# Fitting an antibody to a helix-turn-helix protein

A lysine stood out on the target's helical surface, its positive tip held by aspartates of the antibody's light chain. Beside it ran a strip of leucines and valine, edged with more charged residues. The target was a helix-turn-helix type 11 domain-containing protein from Ligilactobacillus, and the binder was an antibody Fv.

Target sequence: MTINGIPTTDKHIIAIYNLLLNATLEKPIRTSFLKAATGLNERTIRDRINRLVFDYGIPAGTTRTQNAGYFIAKTEEELKAIYLPILAQGKEELRRVSKLKENFTNWNKEEQ

Starting design: VH: QVQLVQSGAEVKKPGASVKVSCKAFGYTPALELIHWVRQAPGQGLEWVGWIDLEGPVTRYAQKFQGRVTMTRDTSISTAYMELSRLRSDDTAVYYCARQIIKGDLFGLQYWGQGTMVTVSS VL: DIQMTQSPSSVSASVGDRVTIACQASQSIKSDLNWYQQRPGKAPQLLIYKASSLYSGVPSRFSGSGSGTDFTLTINSLQPEDFATYYCQQDLNYPLTFGGGTKLEIK

Co-folded model of the target and the binder:
């Protein structure tokens, strides 16, 4: 099984990735839905989404707001909604933002 | 070619303001921040803050909070640093420096030539 | 704020020498340390990032080591162009802070 051309055997990453494919800023996939659909706790879901970003090149994320959901950024507006709130937080957030920007460029280029 | 070109030297009176420009050349999809770092004559380096060119997200050293404003004009890829209520101890060379964040690389990779700001009565 | 202390403040050496410059942080900065070279009248240039990683285009005679609070820049086989001031700088926490510098002079 591959995600973005990268092999994986992690069934949790595969499940989360498939659920995110049709999610958008307007219709995100809520954490509660991810928990119910996968049986995973919230920490594990965040870990798998983090790995989608860093290891698989997926521009996935959420907004800063409470009860926001997850999606894959398809537009510049969606990308900025994920990263602008976290730019000033800390060093790990800066690394994530840089990776999200690269992923967005590459991922959406390939979908064209 | 990644380059930073800064505006020319400035001489100011105490109490005035100064605005230094930094034009950035070259594009990368990675996150890049424009930092401002100053160096008083014969002294070491002091970080002032940063701005992202696409923002307007900024971060300032506490020492400069309330006196510094960083802005940008994305149409000409230029960052600005404005320092108000100048004092004689603000006399320094002001550098802009581009940080392109990729993996563990957080160092300031590209530096402008520096802008001398002299504050004297 | 994290204070960075460099030693020595200056060192005299000859071409071909091995030179070691120390940098100490006031609290652990893990490996989040950069080294810069500043030649007289020029802007600083990045040498080392993440304590030990050599930045692109930097000669292999430069190396960095350390973690936590104690860090070292080493220059093997000193060249004429290496006579400059060297700064360490931490990037773990804001504000970013630099050491006071070490001036490397020709003997």
């Amino acid at each position: 099984m591959t995600i973005n051309g990268i092999p994986t055997t992690d069934k949790h990453i595969i499940a989360i990735y498939n659920l995110l494919l049709n999610a958008t800023l307007e219709k995100p996939i809520r954490t509660s839905f991810l928990k119910a659909a996968t049986g995973l706790n919230e920490r594990t879901i965040r870990d798998r989404i983090n790995r989608l970003v860093f290891d698989y090149g997926i521009p996935a994320g959420t907004t800063r707001t409470q009860n926001a959901g997850y999606f894959i950024a398809k537009t510049e507006e969606e990308l900025k909604a994920i990263y602008l709130p976290i730019l000033a937080q800390g060093k790990e957030e800066l690394r994530r933002v840089s990776k999200l920007k690269e992923n967005f460029t590459n991922w959406n280029k390939e979908e064209q | 070619q990644v380059q930073l070109v800064q505006s020319g030297a400035e001489v100011k009176k105490p109490g005035a303001s100064v605005k230094v420009s930094c034009k950035a050349f070259g594009y990368t999809p990675a996150l890049e921040l424009i930092h401002w770092v100053r160096q008083a004559p014969g002294q070491g380096l002091e970080w002032v803050g940063w701005i992202d060119l696409e923002g307007p997200v900024t971060r300032y050293a506490q020492k400069f909070q309330g006196r510094v404003t960083m802005t940008r004009d994305t149409s000409i890829s230029t960052a600005y640093m404005e320092l108000s209520r100048l004092r004689s101890d603000d006399t320094a060379v002001y550098y802009c420096a581009r940080q392109i964040i990729k993996g563990d690389l957080f160092g300031l990779q590209y530096w402008g030539q520096g802008t001398m700001v002299t504050v004297s009565s | 704020d994290i204070q960075m202390t460099q030693s020595p403040s200056s060192v005299s050496a000859s071409v071909g020498d091995r030179v070691t410059i120390a940098c100490q942080a006031s609290q652990s900065i893990k490996s989040d340390l950069n080294w810069y070279q500043q030649r007289p009248g020029k802007a600083p240039q990045l040498l080392i990032y993440k304590a030990s990683s050599l930045y692109s285009g930097v000669p292999s005679r430069f190396s960095g080591s350390g973690s936590g609070t104690d860090f070292t820049l080493t220059i093997n086989s000193l060249q004429p162009e290496d006579f400059a001031t060297y700064y360490c700088q931490q990037d773990l926490n804001y504000p970013l802070t630099f050491g006071g510098g070490t001036k490397l002079e020709i003997k």

Every structure and outcome described here was computed, and none was measured. Antibody residues carry HC or LC for heavy or light chain, while unprefixed residues belong to the target. Numbering runs sequentially along each chain.

In the starting model, that lysine, K91, formed salt bridges with LC D32 and LC D91. HC L31 lay on the hydrophobic strip of L87, L94 and V97, and HC D104 paired with R95. A script chose the mutations, applying each set to the best design so far.

## 1. HC G103A

HC G103, in CDR-H3, hydrogen-bonded to R95 through its backbone. Changing it to alanine was expected to reduce affinity. The mutant could not be placed reliably on the target, perhaps because the loop needed glycine's flexibility or had no room for a methyl group.

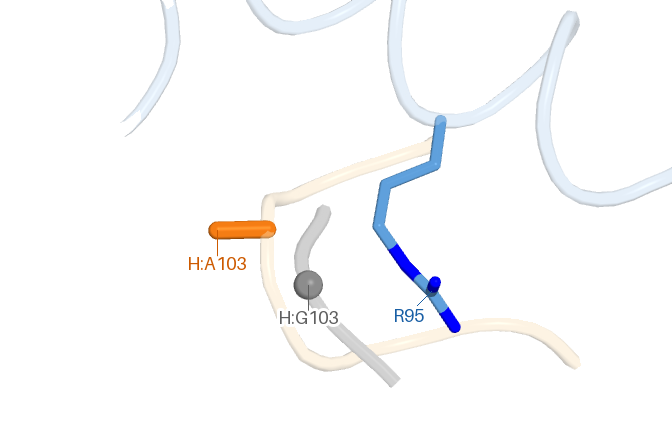
HC G103A overlaid on the earlier pose beside R95, with the old side chain in gray, the new one in orange and the target in blue. Dashes in these pictures mark polar contacts in a single prediction; the text counts only contacts that most of the models share.

## 2. HC F106W

Tryptophan replaced HC F106, whose ring rested against K91 and R95. The modelled interaction got weaker, and no dependable binding geometry emerged. Lysine and arginine offer hydrocarbon stems for a ring to lie on, but the larger indole may not have fitted there.

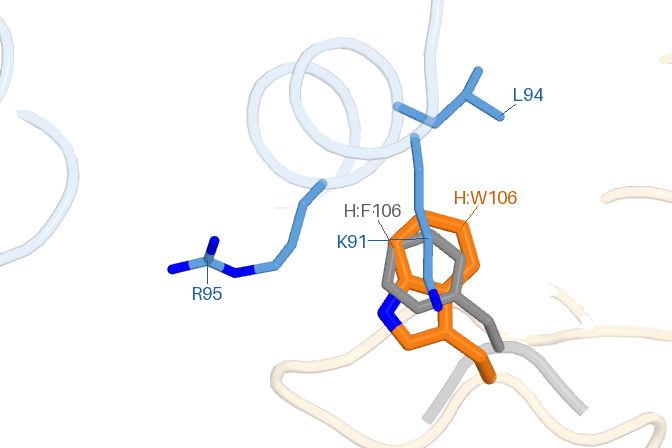
HC F106W with target residues K91, L94 and R95.

## 3. HC R59I + HC I101Y + LC D91E

HC R59 hydrogen-bonded to the backbone of A88, and LC D91 paired with K91. HC I101 touched L94 and S98, also bonding to the serine through its own backbone. This mutant was inferior by the score. Its placement was uncertain, and the loss could not be assigned to any one mutation.

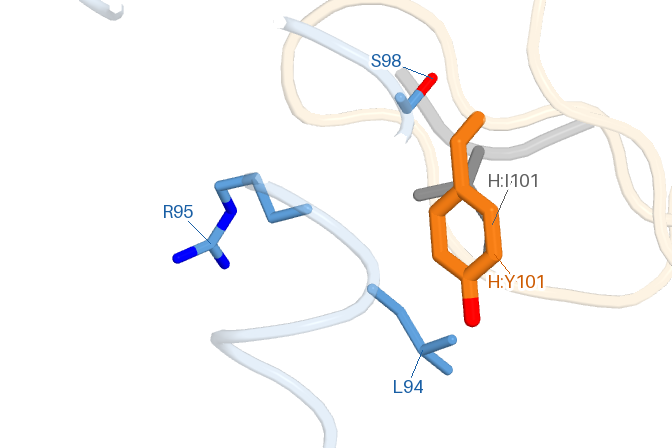
HC I101Y superimposed on the earlier pose, near L94, R95 and S98.

## 4. HC A30R

HC A30, in CDR-H1, sat against E102. With arginine there, predicted affinity was essentially unchanged, and the starting design stayed in place.

The arginine formed a salt bridge with E102, and HC P29 gained a backbone-to-backbone hydrogen bond to the same residue. However, HC K102 lost its own bridge to E102, so one charge pair probably just replaced another.

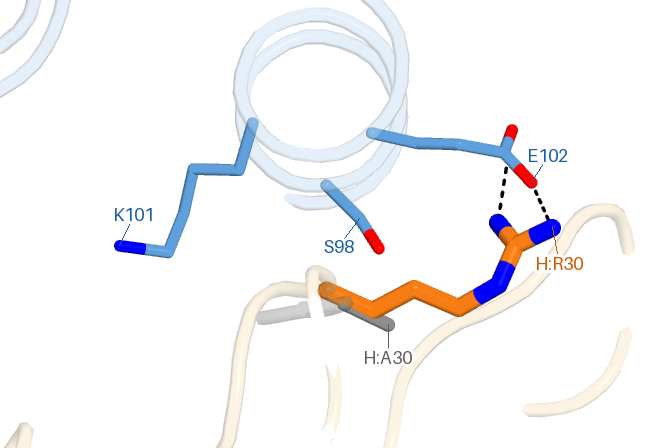
HC A30R alongside S98, K101 and E102.

## 5. HC A30D

The same alanine next to E102 became aspartate. This was expected to enhance affinity greatly, and the mutant became the best design so far.

HC D30 itself only grazed K101. Elsewhere, HC W50 settled against L87 and A88, and HC E54 gained a salt bridge with K80. Meanwhile S98 lost its hydrogen bond from the HC L31 backbone and its packing with HC I101, and HC K102 parted from E102. An acid near E102 may have nudged the antibody into a better seat for CDR-H2, since the aspartate's own contact hardly explained the gain.

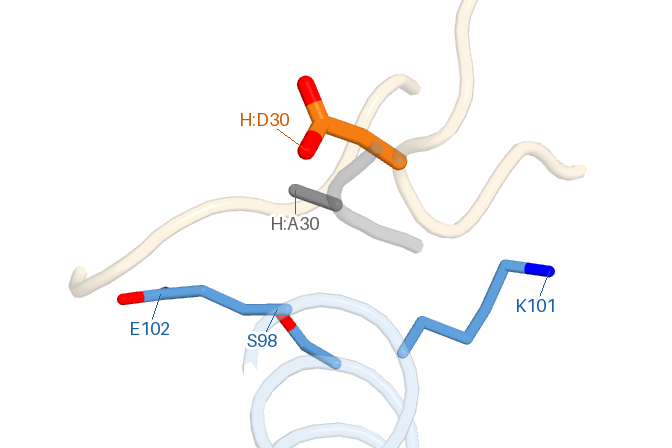
HC A30D alongside S98, K101 and E102.

## 6. HC P29S + HC L33F + HC I101L

With HC D30 carried forward, HC P29 brushed K101 and T105. HC L33 and HC I101 both leaned on L94, and the latter's backbone still bonded to S98. The modelled interaction became much weaker, with no trustworthy pose. The packing around L94 may have been sensitive to shape, although removing proline could also have loosened CDR-H1.

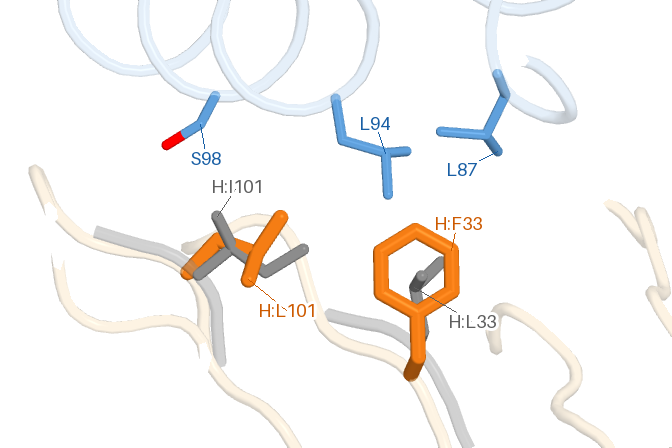
HC I101L and HC L33F near L87, L94 and S98.

## 7. HC D52N + HC R59N + HC F106L

HC D52 touched L87, HC R59 bonded to the A88 backbone, and HC F106 spanned K91, L94 and R95. By the score, the mutant was inferior to the best design so far.

HC N52 still touched L87, HC N59 met A88 without the hydrogen bond, and HC L106 reached only K91. HC E54 traded K80 for bonds to Y83 and K101, while LC K50 approached the similarly charged K91. Shorter side chains at HC 59 and HC 106 plausibly contributed, but neither mutation was tested alone.

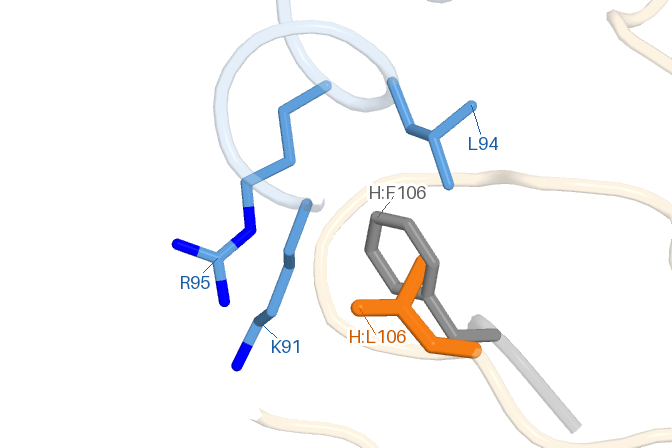
HC F106L with K91, L94 and R95.

## 8. HC F106Q

Here the ring lying across K91, L94 and R95 was exchanged for glutamine alone. A large reduction in affinity was expected, and the prediction gave no reliable arrangement. A polar amide probably could not replace a flat, nonpolar face. Together with the tryptophan result, this suggested that both size and chemistry mattered.

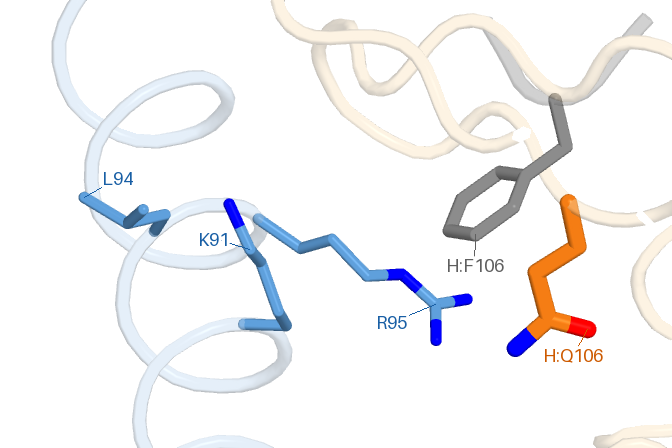
HC F106Q with K91, L94 and R95.

## 9. HC T58D

HC T58, in CDR-H2, made only glancing contact with A88. The aspartate mutant was far inferior by the score.

HC D58 had no consistent target partner. HC V57 gained contact with A88 and HC I101 with S98, while HC E54 lost its salt bridge to K80. These shifts did not readily explain so large a drop; the new charge may have disturbed the loop itself.

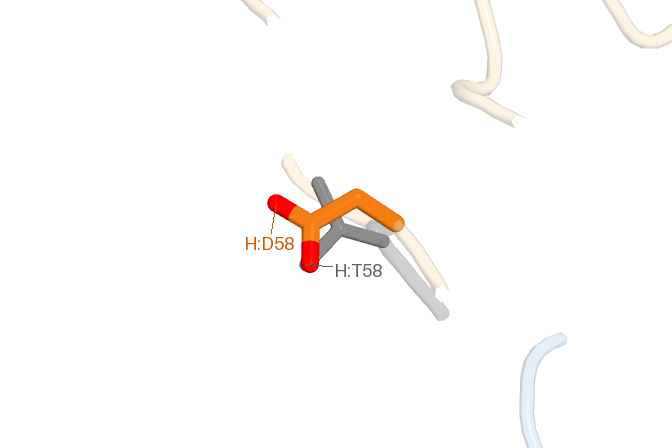
HC T58D, with no target residue near enough to be drawn.

## 10. HC L31W + HC R59F + HC I101W

HC L31 nestled among L87, L94, V97, S98 and K101. HC R59 bonded to the A88 backbone, and HC I101 engaged L94 and S98. With aromatics at all three positions, the modelled interaction weakened sharply. No convincing pose remained, and crowding along the helix was a plausible cause.

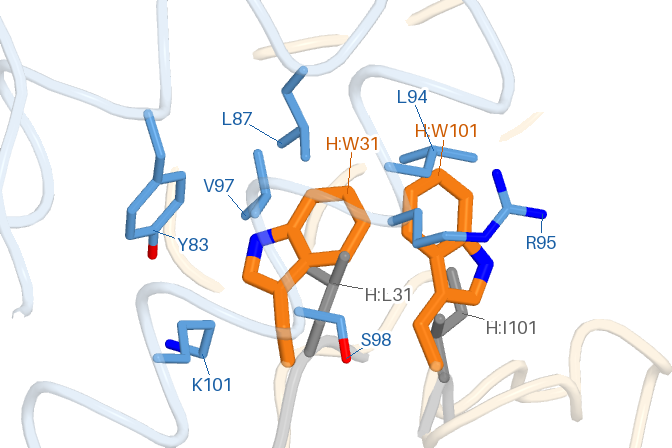
HC L31W and HC I101W laid over the earlier pose, with target residues including L87, L94, V97 and S98.

## 11. HC V57W + HC F106E + LC D91E

HC V57 rested on L84 and L87, HC F106 covered K91, L94 and R95, and LC D91 paired with K91. The combination was expected to reduce affinity substantially, and its binding geometry was unresolved. Losing the phenylalanine fitted the earlier pattern, though the bulky tryptophan or the longer light-chain acid could also have hurt.

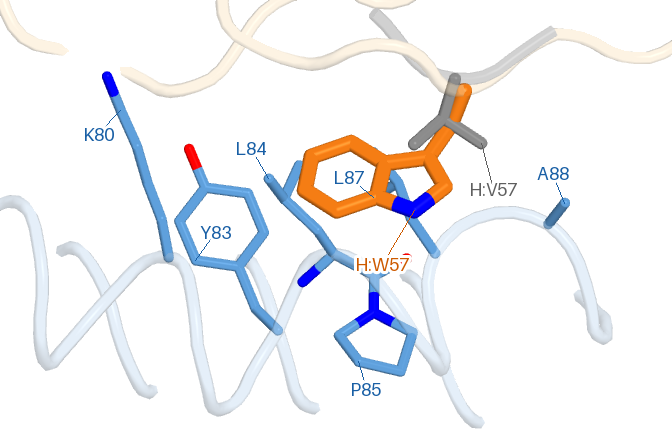
HC V57W overlaid on the earlier pose, with target residues including Y83, L84, L87 and A88.

## 12. HC P29K + HC G55A + LC N93K

HC P29 skimmed K101 and T105, HC G55 skimmed L84, and LC N93 had no stable target contact. The modelled interaction got stronger, and all three mutations were carried forward.

HC K29 kept the same faint contacts, HC A55 brushed L84 and L87, and LC K93 still lacked a partner. The clearer gains lay elsewhere: HC E54 paired with K101, HC R59 bonded to the Q89 backbone, and HC I101 pressed against S98. The benefit therefore seemed indirect, and no single mutation could be credited.

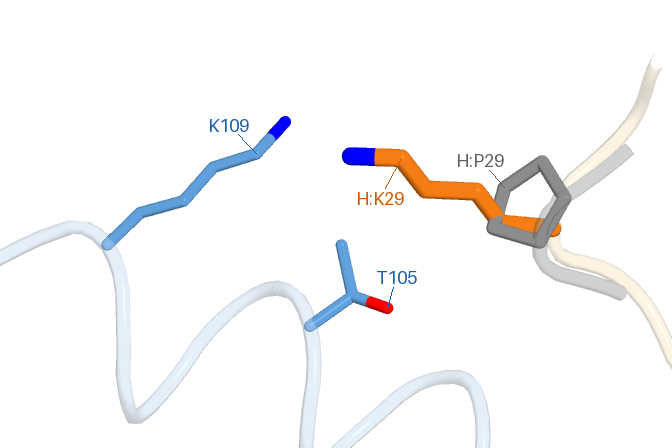
HC P29K near T105 and K109.

## 13. HC D52Y

Tyrosine replaced HC D52, an acid lying against the nonpolar L87. This mutant was superior by the score and became the best design so far.

HC Y52 packed against Y83, L84 and L87 and hydrogen-bonded to Y83. HC A55 settled onto L84, while HC R59 released Q89. Tyrosine likely suited this patch because its ring could cover hydrophobic surface while its hydroxyl could still serve a polar partner.

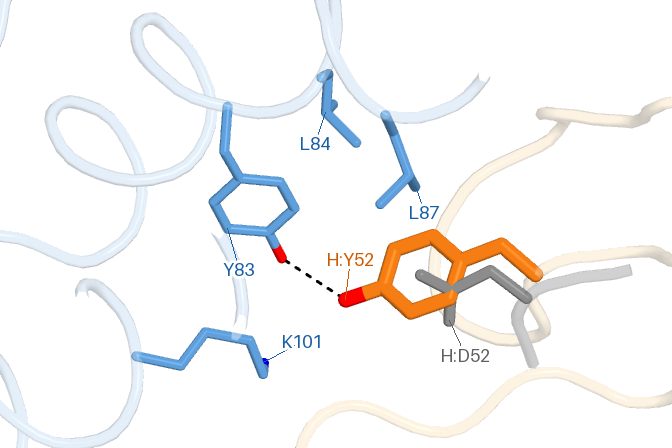
HC D52Y among Y83, L84, L87 and K101.

## 14. HC E54G + LC L92P + LC Y94R

HC E54 paired with K101 and bonded through its backbone to K80, though it also lay near the acidic E76. LC L92 lightly touched K91, and LC Y94 grazed A88, G90 and L94.

The modelled interaction became far weaker, leaving no credible pose. Removing the salt bridge may have mattered, as may reshaping CDR-L3 right beside LC D91.

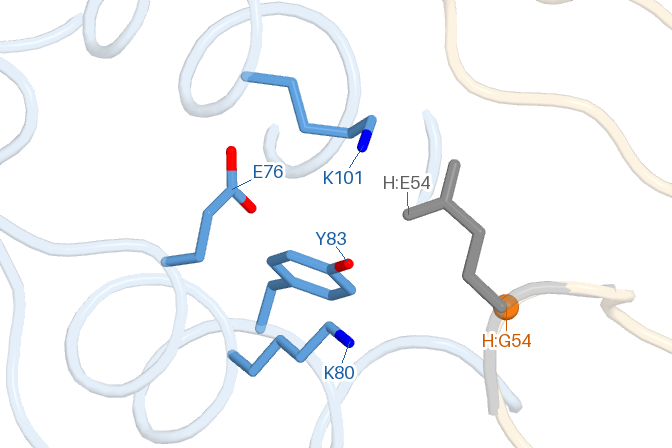
HC E54G with E76, K80, Y83 and K101.

## 15. HC L31H + HC Y52L + HC R59Y

HC L31 occupied the hydrophobic strip, HC Y52 covered Y83, L84 and L87, and HC R59 held the A88 backbone. Replacing them was expected to reduce affinity greatly. The new contacts could not be determined with confidence. A polar histidine on the strip and the loss of established hydrogen bonds were both plausible causes.

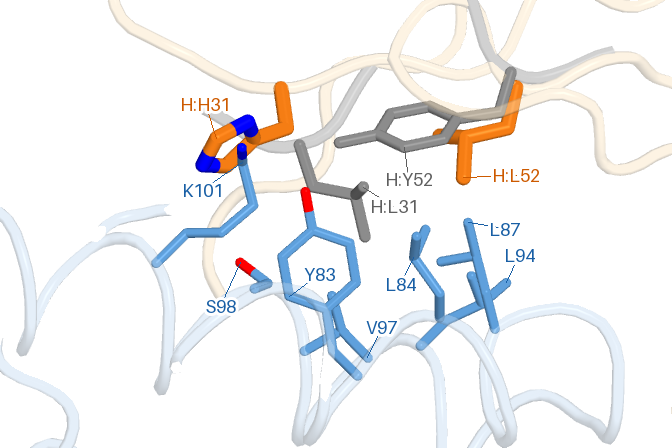
HC L31H and HC Y52L superimposed on the earlier pose, with target residues including Y83, L87, L94 and V97.

## The final design and what the target favored

The overall best was mutant 13, carrying HC P29K + HC A30D + HC D52Y + HC G55A + LC N93K. By the score, it was far superior to the start, and its interface was predicted with confidence.

Final design: VH: QVQLVQSGAEVKKPGASVKVSCKAFGYTKDLELIHWVRQAPGQGLEWVGWIYLEAPVTRYAQKFQGRVTMTRDTSISTAYMELSRLRSDDTAVYYCARQIIKGDLFGLQYWGQGTMVTVSS VL: DIQMTQSPSSVSASVGDRVTIACQASQSIKSDLNWYQQRPGKAPQLLIYKASSLYSGVPSRFSGSGSGTDFTLTINSLQPEDFATYYCQQDLKYPLTFGGGTKLEIK

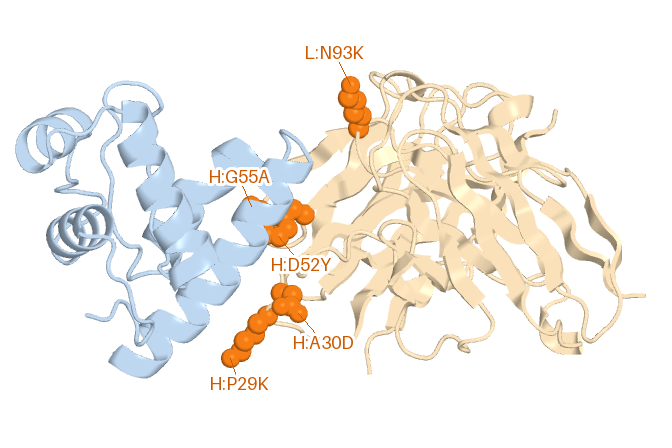
The final complex, with the target in pale blue, the antibody in pale orange and side chains that differ from the start as orange spheres.

The predictions favored closely fitted hydrophobic cover along the helix. Aliphatic residues at HC 31, HC 33 and HC 101 gathered around L94, HC W50 and HC V57 met L87, and phenylalanine at HC 106 lay against K91 and R95. The individually supported gains were tyrosine at HC 52, facing Y83 and the neighboring leucines, and aspartate at HC 30, which apparently acted indirectly.

Around that core, the favored model met the target's positive charges with acids: LC D32 and LC D91 for K91, HC D104 for R95, and HC E54 for K101. It also kept arginine at HC 59 to reach the A88 backbone, although that position was only ever changed alongside others.

The predictions argued against replacing HC F106, adding even a methyl at HC G103, or putting aspartate at HC 58. They also disfavored combinations that brought several bulky aromatics onto already packed positions. An added salt bridge offered no predicted advantage when it displaced an existing one.